Substitutions in a minibinder against a Bacteroidota DUF177 domain-containing protein

The binder covered a face of β-strands on its target, a DUF177 domain-containing protein from Bacteroidota, where glutamates and aspartates lay among uncharged side chains. The starting design was a helical minibinder of 75 residues. All structures and outcomes here were computed, not measured, with each design assessed at its predicted interface.

Target sequence: MSGAREYVINYGSLPFGEHEFEFHINDAFFQRFENSLVQKGDIDVLVVVDKKELMMLLDFTMEGHVIVECDRCLEDLELPIESYEELIVKFGEKEETESEEVIVVSTKEYELDVSQFIYEYISLQIPMRNVHDEEENGQTCDPEILKTLEKLQPQQEETPPTDSRWDGLKGINLN

Starting binder sequence: SELARLARESERRREALIANPTLENYRAYMRAFREFLRVVFKQGSAEDRRGVRPEFREYFRFRREYRELKEAEQQ

The two are predicted to dock like this:
């Protein structure tokens, strides 16, 4: 795939100490992930690798935004992304205890693709409910769009009478 | 506190950078702010983490300015 190595860090050639890597996240980044929670964004990422003898420490600093659908008006809502995350990478010969903050890589490996970590860290910043809210995000729903959506609700085609799960599914974003 | 000390150091470096935008001052600011961020996210409250959000944009802007200045001086 085009761009498959864009987010790969070759740590094998790094001397001990800190090394900075900068990445840019755009809409194409999200296309790498099936069923992504997000399809649009513009985010700068700094990864600092602190290479040590038996491990390396990665920190991720991210700033930018993603675009999601407002749960009320269905129009674009800009969500700011400002995040700091740490990852510990141990160099090992066999699988050791791993966690969300600690992984183990073989001593035979010399590079790490950080795209999945970046995607997951971005995804953690997305609230369960996304609405334009002047106090929370300084954005408001367009009153004309809200009026239009209210009119369309009474004109919606009837669905077969079913339990409430079916009606709720029509209103649920399947992202 | 350690968080308060790091916040003051970051602000001091920010002010020095704005007054005199040299490669050295960019590096000093970026180092100080990264240290502050690390402590905010490891030891700070949710309110502390929310309060630092506006500073992320400026931090990345200064990093872009640093990169441009460094490239210009290498030419």

1. The first variant carried R34->K in binder helix 2, where arginine had formed salt bridges with target E18 and D59 and rested against V48. With lysine in place, predicted binding was much weaker than for the starting design. No reliable bound arrangement emerged. Since the charge was unchanged, the reach and broad guanidinium group of arginine were probably needed to span both carboxylates.

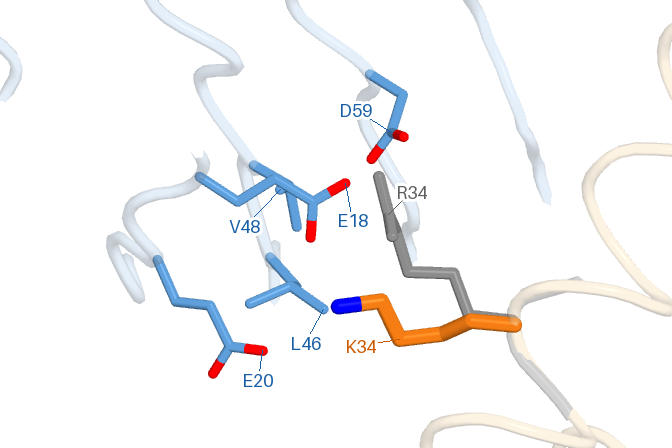
R34->K, overlaid on the earlier pose, with the old side chain gray, the new one orange, and target E18, V48, D59 and their neighbours blue. Only one of the repeated predictions is pictured each time, with dashes for its possible hydrogen bonds; some don't hold up in repeat predictions, and the text doesn't count them.

2. L37->F + K42->L altered two residues of helix 2: L37 had grazed target T61, and K42 had paired with target E86. The substitutions were predicted to compromise affinity severely, and the binder could not be placed with confidence. The lost salt bridge or crowding by the new ring could have been responsible.

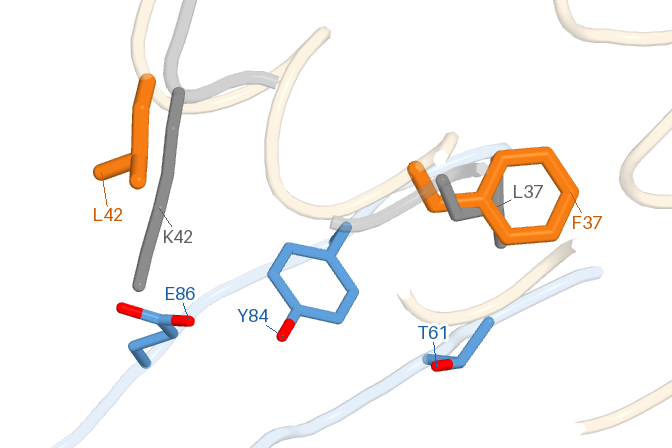
L37->F + K42->L beside target T61, Y84 and E86.

3. F56->Y + Y59->R changed two aromatic residues in helix 3. F56 had lain against target T61, E63, E82 and S83, and Y59 against target L46 and T61. Modelled binding trailed far behind that of the starting design, with no dependable docking geometry. Both changes added polarity where rings had packed, a plausible cost that could not be assigned to either alone.

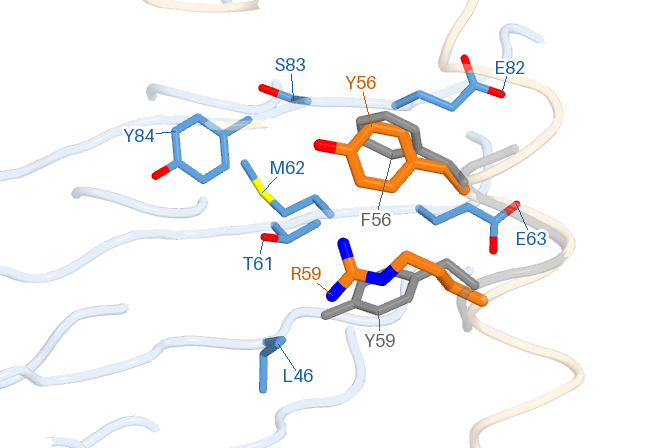
F56->Y + Y59->R, overlaid on the earlier pose, near target L46, T61, E63 and E82.

4. F41->V replaced a helix 2 ring that had leaned on target Y84. For this variant, binding was expected to be much weaker than the starting design's. Its position on the target was uncertain, but valine was probably too short to reach the tyrosine.

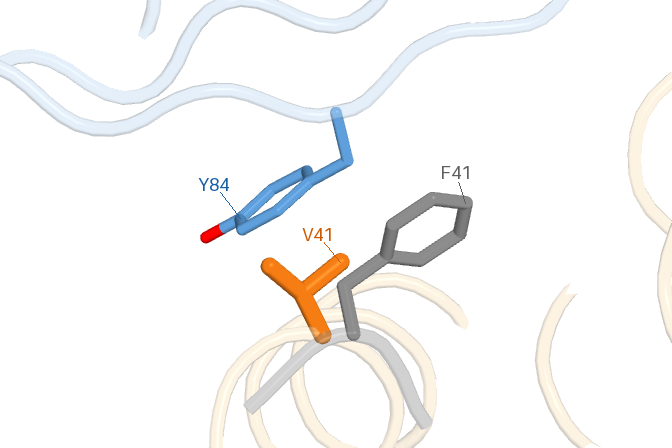
F41->V beside target Y84.

5. R63->E reversed a charge in helix 3, where arginine had bridged target E20 and E22 and touched L46. With glutamate in place, the target was predicted to be engaged far less well than by the starting design. No trustworthy complex resulted, most likely because attraction to two acidic residues had become repulsion.

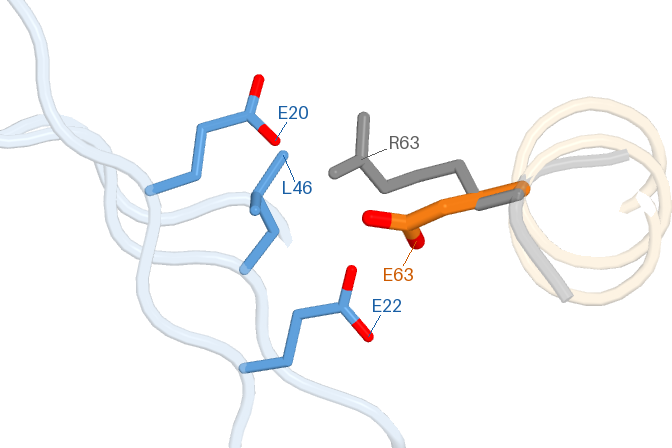
R63->E, overlaid on the earlier pose, near target E20, E22 and L46.

6. Y59->D exchanged the helix 3 tyrosine that had covered target L46 and T61. With aspartate there, computed binding was much weaker than for the starting design. The new contacts could not be established. A short carboxylate presumably offered little to the leucine and brought negative charge to an already acidic face.

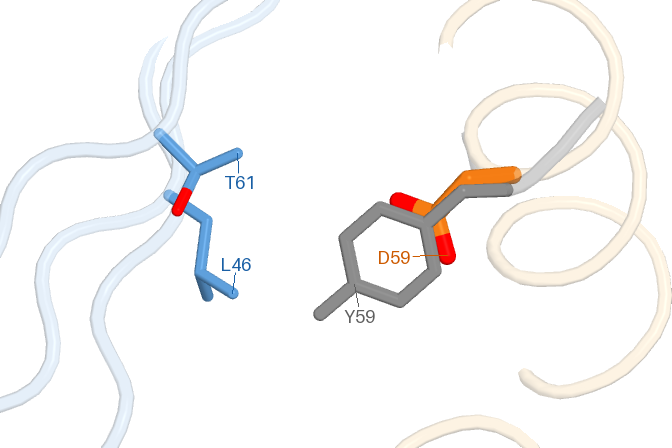
Y59->D, overlaid on the earlier pose, near target L46 and T61.

7. F56->M put a flexible, nonpolar chain in place of the ring that had contacted target T61, E63, E82 and S83. The substitution boosted predicted affinity, and this variant became the best design so far. M56 touched only target E82 and S83. Binder R57 gained a salt bridge to target E82, while binder Y59 lost its contact with target T61. A slimmer side chain may have fitted this spot more easily and let the neighbouring arginine reach its partner.

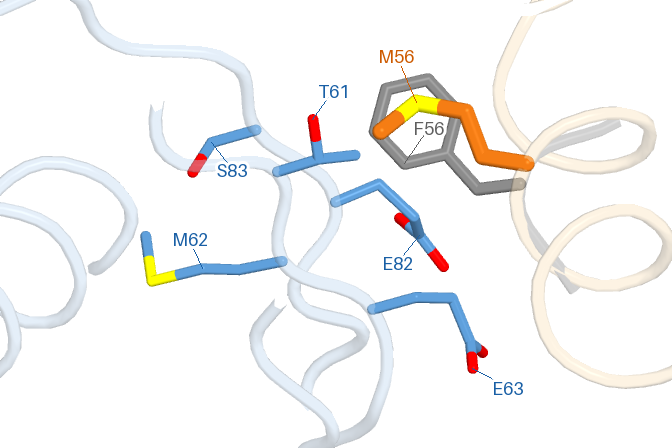
F56->M among target T61, E63, E82 and S83.

8. L37->P + F60->M was introduced into the M56 design. Binder L37 had only brushed target T61, whereas F60 in helix 3 had spread across target D44, V45, L46, T61 and E63. Predicted binding fell far short of that of the best design so far, and no convincing placement was found. Proline may have disrupted helix 2, or methionine may have failed to replace the broad ring; the pair did not distinguish these causes.

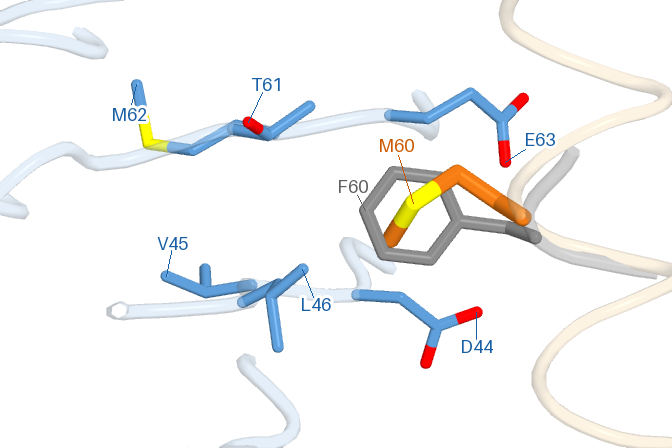
F60->M, overlaid on the earlier pose, near target D44, L46, T61 and E63.

9. F60->Y added a hydroxyl to the same ring, which had spanned the target strands bearing D44 and T61. For this variant, binding was expected to be far weaker than that of the best design so far. The bound geometry was unresolved. The site may have lacked room or a hydrogen-bonding partner for the hydroxyl.

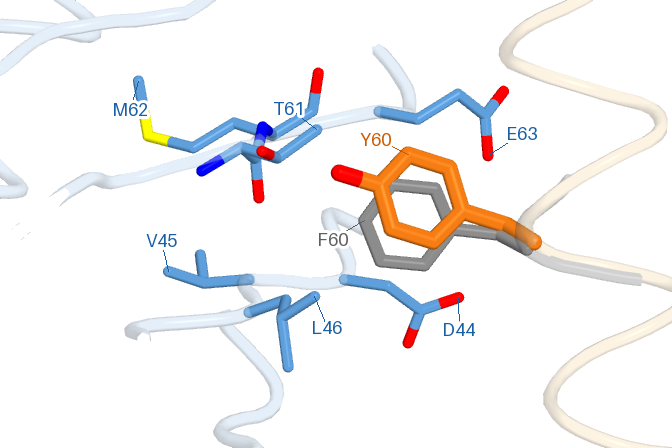
F60->Y, overlaid on the earlier pose, near target D44, V45, T61 and M62.

10. F60->D put a small acidic residue in place of that ring, opposite target D44, V45, L46, T61 and E63. With aspartate in place, modelled engagement was far poorer than for the best design so far. The binder had no well-defined position. Aspartate probably gave up the ring's packing while being repelled by target D44 and E63.

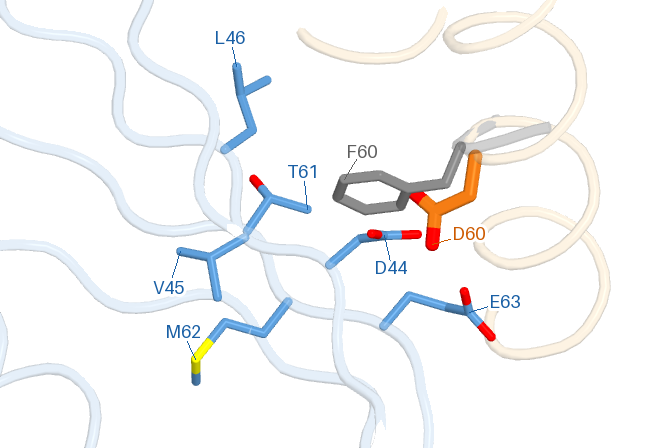
F60->D, overlaid on the earlier pose, near target D44, L46, T61 and E63.

11. A4->R + K42->R introduced two arginines. A4 in helix 1 had made no lasting contact with the target, and K42 had formed a salt bridge with target E86. With both in place, predicted binding was stronger than for the best design so far, and both were carried forward. R42 kept the bridge, while R4 still had no consistent partner. Arginine may have paired better with the glutamate, or the extra positive charge may have suited the acidic target, but the contacts did not explain the gain.

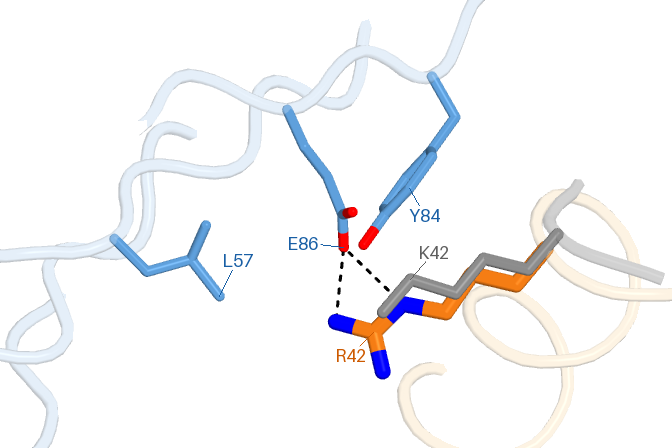
K42->R beside target L57, Y84 and E86.

12. L37->V + R57->L changed one residue in each contacting helix. L37 had lightly touched target T61, while R57 had lain along target E63 and E82 and formed a salt bridge with the latter. The pair was computed to compromise affinity greatly and gave no reliable complex. Losing a positive charge between two glutamates was a plausible cause, although valine, which favors helices less than leucine, may have contributed.

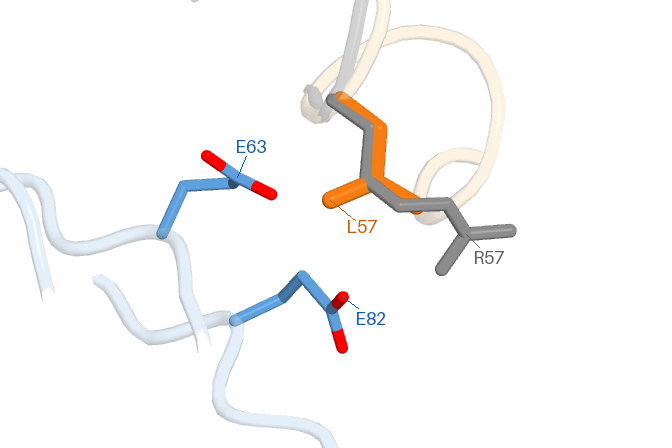
R57->L, overlaid on the earlier pose, near target E63 and E82.

13. M56->I replaced the methionine resting on target E82 and S83 with a branched side chain. Predicted binding surpassed that of the best design so far, and isoleucine was retained. It kept both contacts, and binder R53 gained a hydrogen bond to the backbone of target E82. A compact, less flexible residue may have seated this end of helix 3 more closely against the strand.

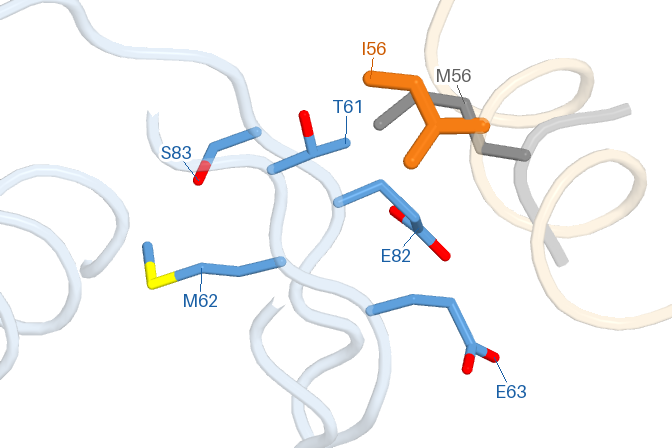
M56->I among target T61, E63, E82 and S83.

14. F41->K + S45->T altered the ring that had lain against target Y84 and a binder loop serine with no persistent target contact. For this variant, binding was expected to be stronger than that of the best design so far, and both substitutions were kept. K41 still packed against target Y84 and added a salt bridge to E85, while T45 made no regular contact. Binder Y59 regained target T61, although binder R42 and F60 lost packing against target E86 and L46, respectively, and binder R64 lost its bridge to target D44. Unlike valine, lysine was apparently long enough to reach the tyrosine, and it offered a charge as well, but its effect was not separated from that of T45.

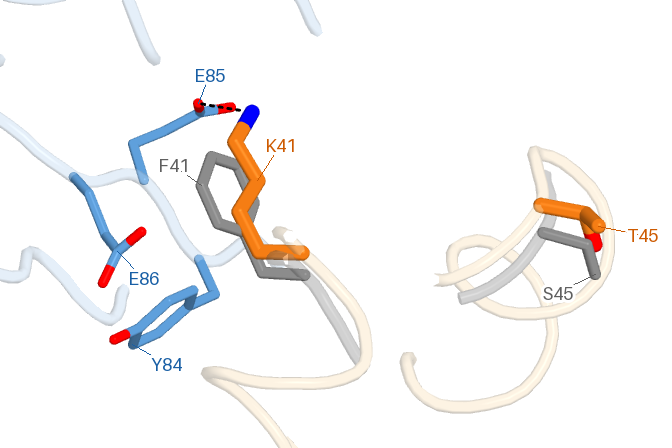
F41->K + S45->T with target Y84, E85 and E86.

15. L37->Y + R63->Y introduced two tyrosines. By this stage binder L37 rested against target Y84, and binder R63 still bridged target E20 and E22 while touching L46. Modelled binding lagged far behind that of the best design so far. The tyrosines kept the contacts with target Y84 and L46, but the salt bridges at position 63 disappeared and the binder shifted. Binder R53 also lost its bridge to target E82 and a hydrogen bond to the backbone of target P80. The missing charge was a likely cause, though added bulk at position 37 may also have displaced the binder.

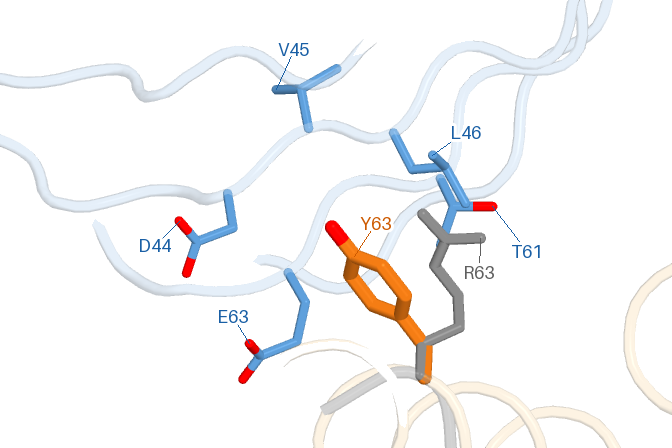
R63->Y, with the earlier binder overlaid on the new pose, near target D44, L46, T61 and E63.

16. R63->E was made again, now in the design carrying K41 and I56, where the arginine still paired with target E20 and E22 and contacted L46. With glutamate in place, the target was predicted to be engaged much less well than by the best design so far. Again no credible bound arrangement emerged, suggesting that gains elsewhere could not offset repulsion here.

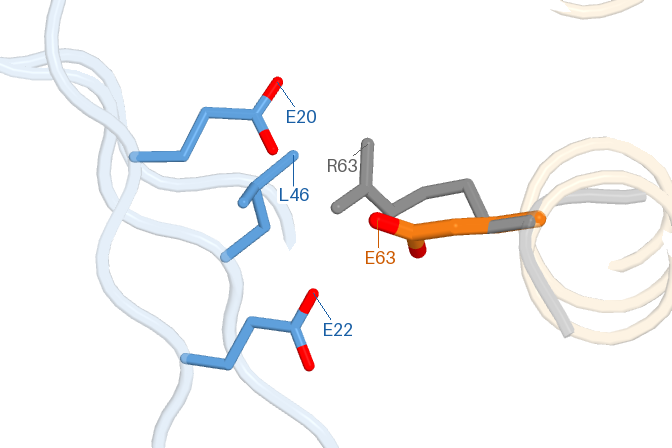
R63->E, overlaid on the preceding best design's pose, near target E20, E22 and L46.

The best design overall was variant 14, which differed from the start by A4->R + F41->K + K42->R + S45->T + F56->I. It was predicted to bind far better than the starting design, and its interface was modelled with confidence.

Final binder sequence: SELRRLARESERRREALIANPTLENYRAYMRAFREFLRVVKRQGTAEDRRGVRPEIREYFRFRREYRELKEAEQQ

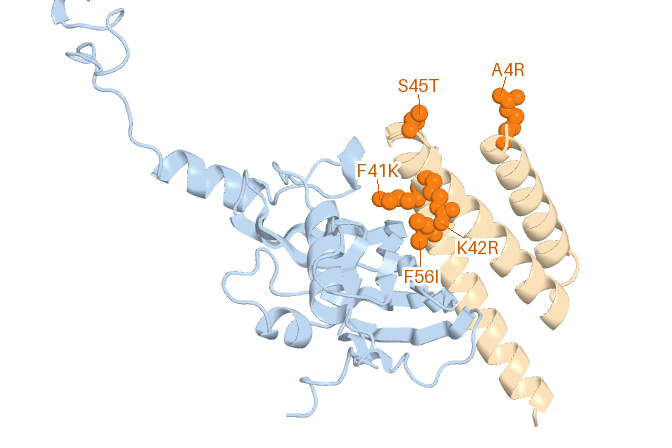
The whole final complex, with the target pale blue, the binder pale orange and the side chains that differ from the start as orange spheres.

Against this target, the predictions favored two helices presenting long, positively charged side chains around a small nonpolar core. On binder helix 2, R34 paired with target E18 and D59, R38 with target D59 and E86, K41 with target E85, and R42 with target E86. On helix 3, R53 and R57 paired with target E82, R63 with target E20 and E22, R64 with target E63, and R67 with target E22. Single substitutions supported arginine at positions 34 and 63, whereas positions 38, 53, 64 and 67 were never varied.

For packing, the predictions favored binder Y59 over target L46 and T61, phenylalanine at position 60 across the strands bearing target D44 and T61, and an aliphatic residue at 56 against target E82 and S83, with isoleucine the best of those tried. Position 41 appeared to need enough length to reach target Y84. The predictions disfavored acidic residues at binder positions 59, 60 and 63, valine at 41, and even the conservative substitutions R34->K and F60->Y.